The target was a DUF2007 domain-containing protein: MEDEQLYDLVFPPGTPRTIIRDILNKFDIELIDRSETLSFANMEGDARNLIAARGKKEVMLEVEKYFKDQIQKFINDS

The starting design was a 93-residue minibinder: GPSSVQVVDLEFPELSKDEATIRARTEASAEALRRLEIVKDAEPLPDGKSIRLTLVVKDLKPGERISPNRARKMVLAAGLKKAWRLLREPPPQ

The site centred on the target's loop from P12 to T15 and a neighbouring helix bearing K68, I71, F74 and I75. The binder set two helices there, reached across to target D33, L50 and I51, and ran its tail along the target strand from L6 to L9. All structures and outcomes here came from computing and evaluating model complexes, and none was measured.

## Step 1: binder positions 29, 76 and 89

S29->R, L76->R and E89->L probably impaired binding severely, by prediction. Binder S29 had rested on target P13, E89 on Y7, and L76 between the target loop and I71, F74 and I75. The variant had no reliable pose. Burying a charge at 76 was a plausible cause, though the replacements could not be separated.

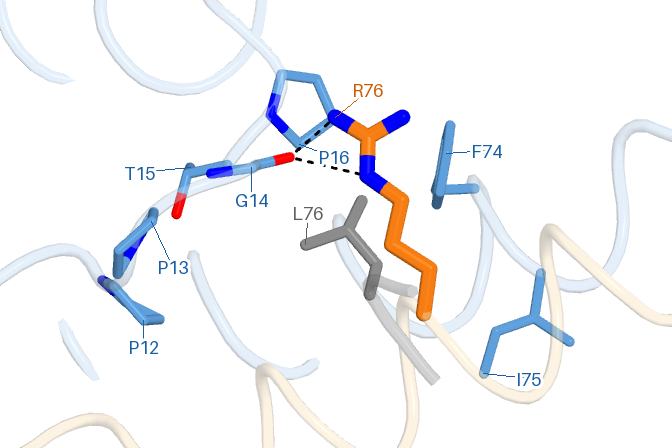
L76->R beside target P12 to P16, F74 and I75, with the old side chain gray, the new one orange and target residues blue. Each close-up shows one of several predicted models, with close polar atoms joined by dashes; only those that persist from model to model count as bonds in the text.

## Step 2: binder positions 11, 33 and 76

The variant with E11->M, L33->S and L76->M showed a large loss in predicted affinity, and the model could not place it with confidence. Binder E11 had only grazed target R17, but L33 had covered P13 and L76 had filled the hydrophobic groove. Disturbing either leucine might have been responsible.

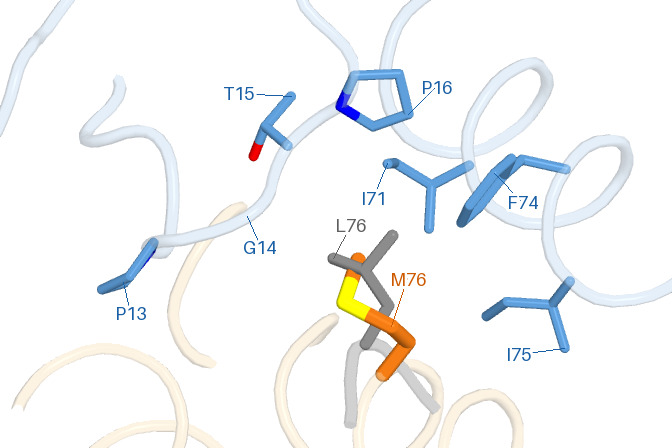
L76->M beside target P13 to P16, I71, F74 and I75.

## Step 3: binder position 33

In the calculations, L33->R appeared to compromise binding badly, leaving no dependable pose. The leucine had lain against target P13. A proline ring offers a charged group no partner, so this position seemed to need nonpolar cover.

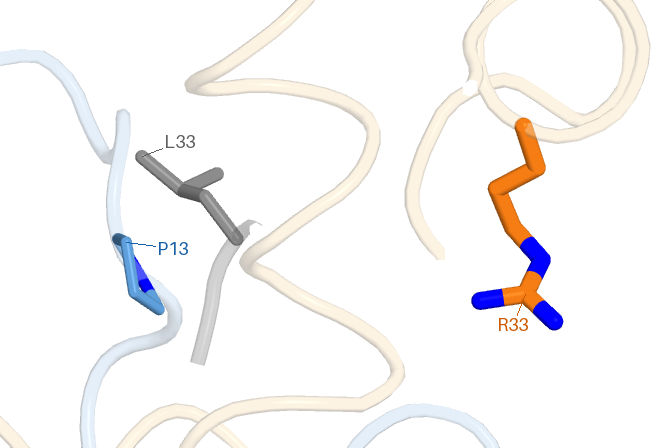
L33->R near target P13, with the variant laid onto the earlier design's pose.

## Step 4: binder position 35

R35->K probably made no difference to modelled binding. The arginine had skimmed target M43 and G45, while the lysine formed a salt bridge with D46. Such a pair may earn little at an interface's edge, where water competes for both charges. The starting design remained the current lead.

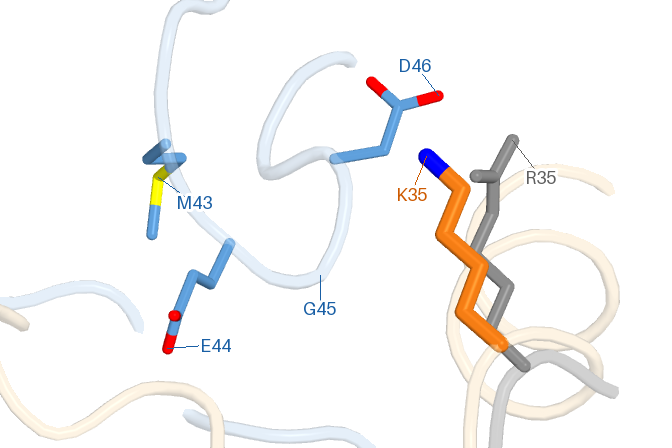
R35->K beside target M43 to D46.

## Step 5: binder positions 80 and 89

The variant with L80->M and E89->I gained predicted affinity and became the current lead. Where leucine had touched target I71, the longer methionine also reached F67 and K68. E89 had leaned on target Y7, whereas I89 lay against L6, Y7, D8 and R54, its backbone hydrogen bonding to Q5 and L6.

Isoleucine favors extended backbones, which may have helped the tail pair with the target strand. The pose shifted too: binder L86 met target M60 and L61, and R88 lost its backbone bond to D8. Neither replacement could claim the gain alone.

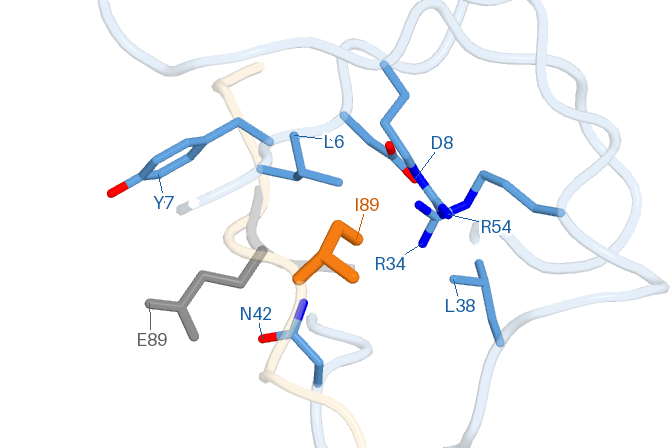
E89->I among target L6, Y7, D8, R34 and R54.

## Step 6: binder position 35

R35->H appeared neutral in the calculations. The histidine settled against target E44 and G45, where arginine had just brushed D46. Like lysine, it changed the local contacts to little effect, and R35 stayed.

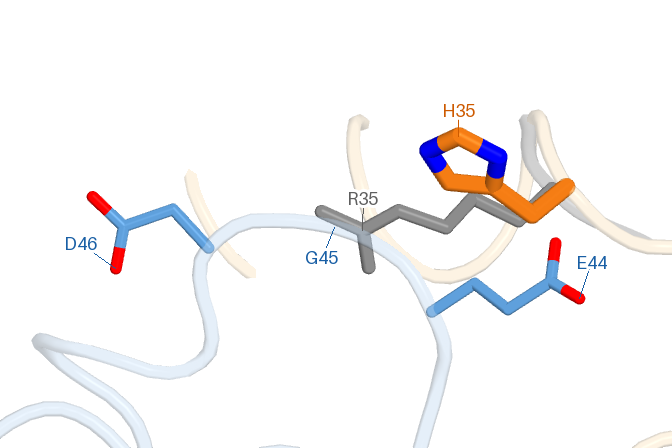
R35->H beside target E44, G45 and D46.

## Step 7: binder position 73

K73->N probably did severe harm to predicted binding, and no convincing pose emerged. Lysine had laid its carbon chain over target F74 and I75 while its amine hydrogen bonded to the backbone of D77. Asparagine was presumably too short to do both jobs.

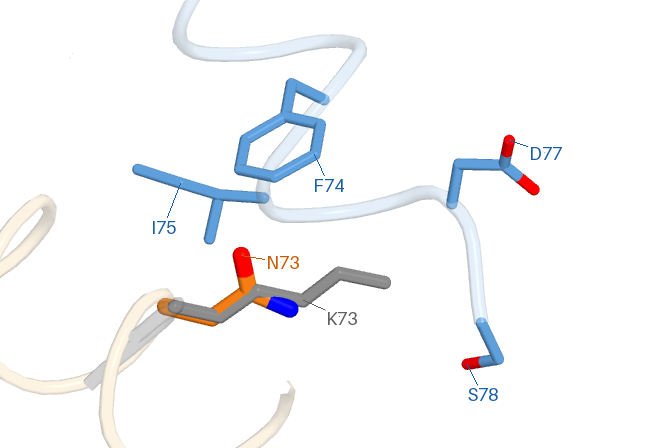
K73->N near target F74, I75, D77 and S78, laid onto the earlier design's pose.

## Step 8: binder positions 72, 83 and 87

The variant with R72->H, A83->S and L87->V suffered a large loss in computed affinity and had no trustworthy pose. Binder R72 had only grazed target G14 and F74, A83 had no lasting contact, and L87 had bonded to D8 through its backbone. Those contacts did not explain so large a loss.

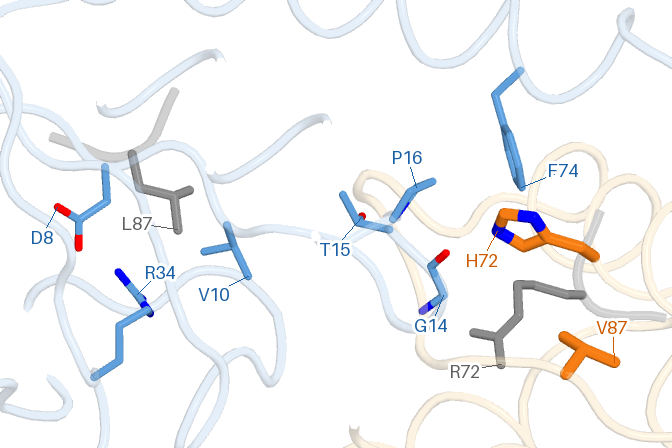
L87->V and R72->H near target D8, V10, G14 and F74, laid onto the earlier design's pose.

## Step 9: binder positions 25, 76 and 80

In the model, R25->K, L76->V and M80->W appeared to compromise binding. Lysine kept the salt bridge to target D33 but lost arginine's hydrogen bond to the N49 backbone and its contact with I51. The shorter valine no longer reached target P12 or I75, and tryptophan, despite its bulk, missed F67. Each replacement gave something up, so any could have contributed.

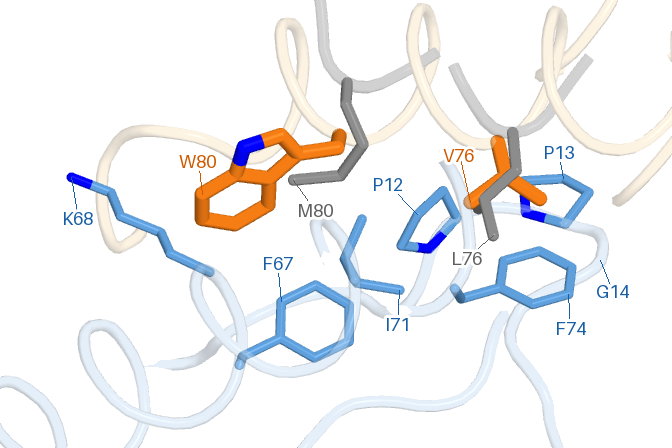
L76->V and M80->W beside target P12 to G14, F67, K68, I71 and F74.

## Step 10: binder position 28

A28->V probably impaired binding, according to the model. Valine touched target N49 and L50 just as alanine had, but the pose shifted. Binder L86 gained contacts with target V10 and F67, while R25 lost its bond to N49, L76 left P12 and M80 left K68. The branched side chain may have wedged open a close fit.

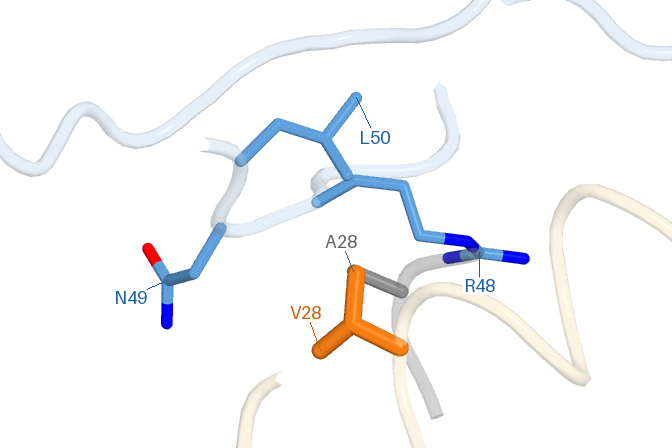
A28->V beside target R48, N49 and L50.

## Step 11: binder positions 76 and 88

The variant with L76->F and R88->W lost much of its predicted affinity and could not be placed reliably. Binder L76 had fitted between the target's loop and helix, and R88 had lain on Q5 and Y7. A rigid ring may have overfilled the groove at 76, although the tryptophan could also have been at fault.

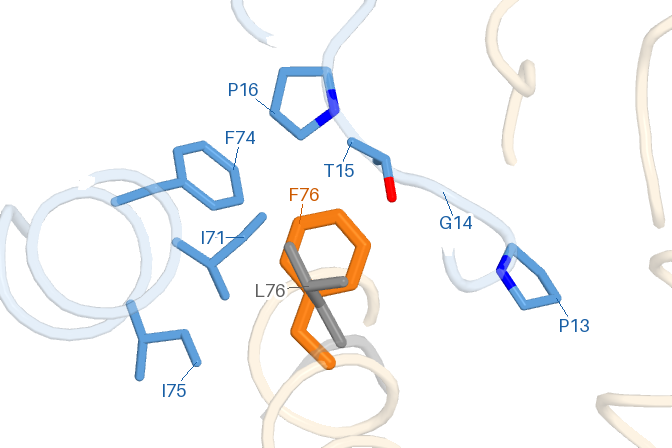
L76->F beside target P13 to P16, I71, F74 and I75.

## Step 12: binder positions 72, 84 and 87

In the calculations, R72->H, W84->D and L87->V appeared to boost binding, and this became the current lead. Histidine sat against target G14 and F74, which arginine had merely grazed, and hydrogen bonded to the G14 backbone. Aspartate traded tryptophan's contacts with target V10 and P12 for a salt bridge to K68. Valine kept the backbone bond to D8.

Step 8 had also contained H72 and V87. The contrast therefore pointed to a benefit from D84, harm from S83, or both.

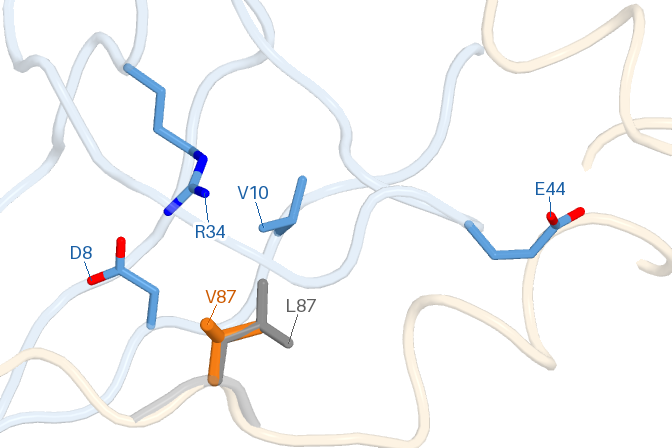
L87->V beside target D8, V10, R34 and E44.

## Step 13: binder position 77

A77->V probably weakened modelled binding. Valine pressed on target I75, which alanine had hardly reached, and new contacts formed with R17 and L31. However, binder H72 and L76 stopped packing against target G14, and S29 came off P13. The extra bulk seemed to loosen the hold on the central loop.

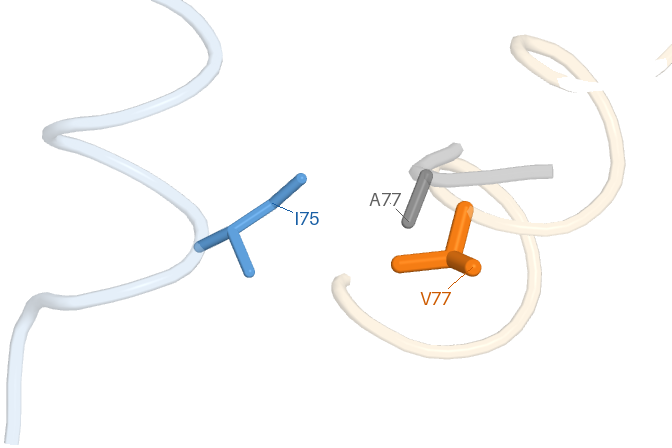
A77->V beside target I75.

## Step 14: binder positions 80, 84 and 89

The variant with M80->R, D84->S and I89->V lost predicted affinity. Arginine left methionine's patch on target F67, K68 and I71 for I75 and a hydrogen bond to Q72. Serine gave up the K68 salt bridge, and the pose shifted, costing contacts with target P13 and G14. Valine kept all of isoleucine's contacts, making the other replacements the likelier causes.

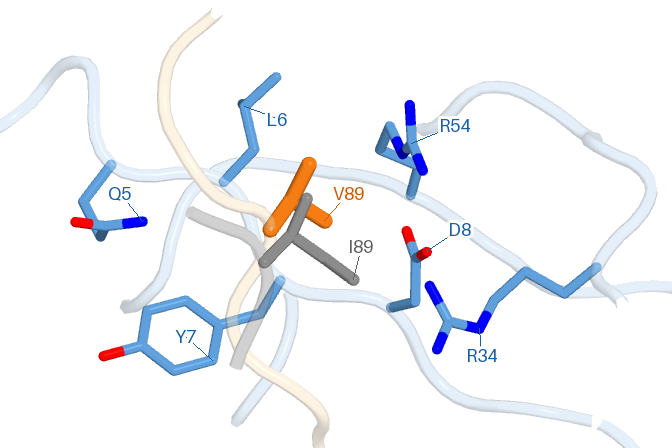
I89->V beside target Q5 to D8, R34 and R54.

## Step 15: binder position 88

R88->Y appeared neutral in the model. Tyrosine lay on target Q5 and Y7 as arginine had, suggesting that a broad side chain served here with or without a charge. R88 stayed.

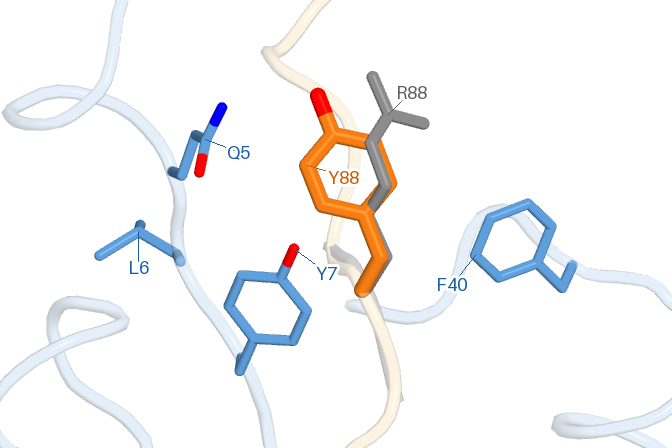
R88->Y beside target Q5, L6, Y7 and F40.

## Step 16: binder positions 28 and 73

A28->Q and K73->R probably caused a large drop in binding, as computed. Glutamine gained a hydrogen bond to target S35 but lost L50. Arginine kept I75 but lost F74 and the bond to the D77 backbone. Binder R35 also came close to the like-charged target R48. Both positions had already resisted single replacements, so both may have contributed.

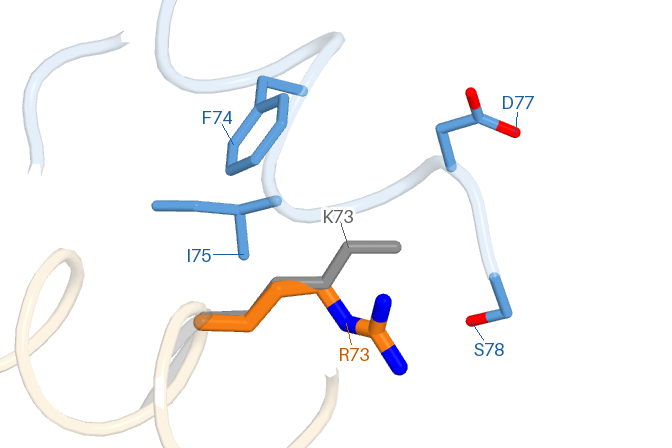
K73->R beside target F74, I75, D77 and S78.

## Step 17: binder position 12

Variant F12->L gained predicted affinity and became the current lead. Phenylalanine had touched target P13 and G14, whereas leucine touched only P13. Next door, the binder's own P13 left target R17 and settled along G14, T15 and P16. The smaller side chain may have let the two loops fit more closely.

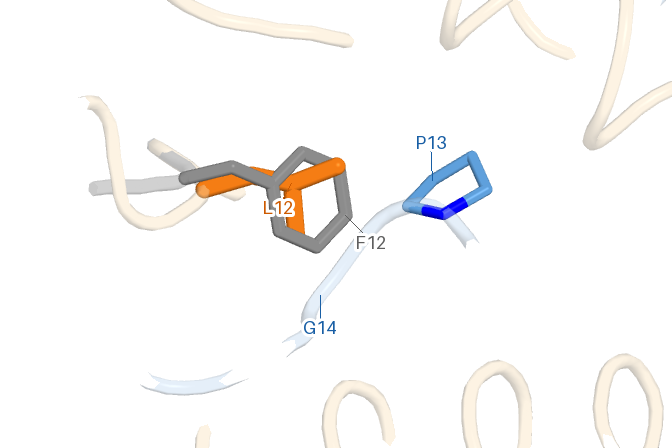
F12->L beside target P13 and G14.

## Step 18: binder position 3

S3->P appeared neutral in the calculations. Neither residue made lasting contact with the target from this spot in the binder's first strand, and the serine stayed.

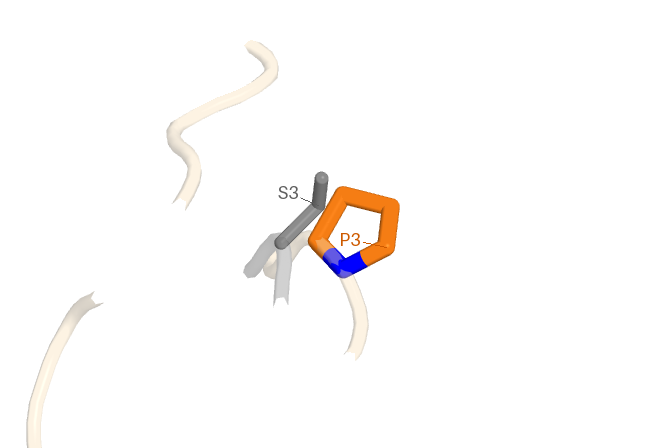
S3->P, with no target residue close enough to be drawn.

## The resulting design

The best design overall came from step 17 and carried F12->L, R72->H, L80->M, W84->D, L87->V and E89->I. It had a confidently modelled interface and was predicted to bind far better than the start.

Its sequence was: GPSSVQVVDLELPELSKDEATIRARTEASAEALRRLEIVKDAEPLPDGKSIRLTLVVKDLKPGERISPNRAHKMVLAAGMKKADRLVRIPPPQ

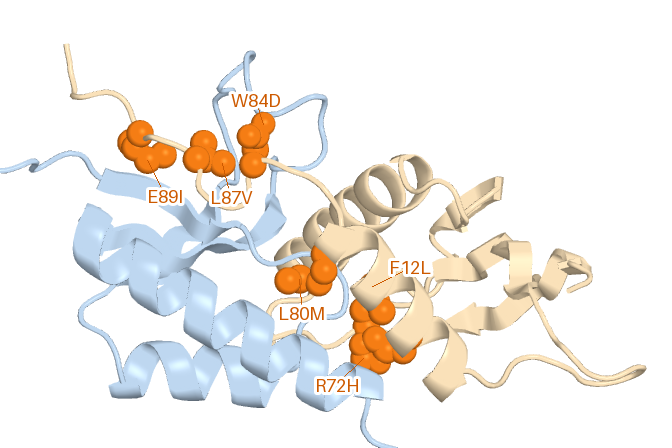
The final complex, with the target pale blue, the binder pale orange and side chains that differ from the start as orange spheres.

## What the target wanted

The predictions favored close, largely nonpolar cover of the target's P12 to P16 loop, supplied by binder L12, P13 and L33, with H72 bonding to the G14 backbone. Along the target helix, they favored leucine at binder 76, lysine at 73 and flexible methionine at 80. Every variant that replaced L76 fared worse, though each carried other replacements too. Binder R25 suited the target's D33 and N49.

In the tail, the favored designs paired their backbone with target L6 and D8, using valine at binder 87 and isoleucine at 89, while L86 covered a hydrophobic patch. Aspartate at 84 belonged to an improving combination, although its salt bridge to target K68 was not evident in the final model. Binder positions 3, 35 and 88 tolerated the single replacements tried.

The predictions argued against arginine at binder 33, against trading away the lysine at 73, and against enlarging the alanines at 28 and 77. Above all, they disfavored gaining a local contact at the expense of the fit around the target's central loop.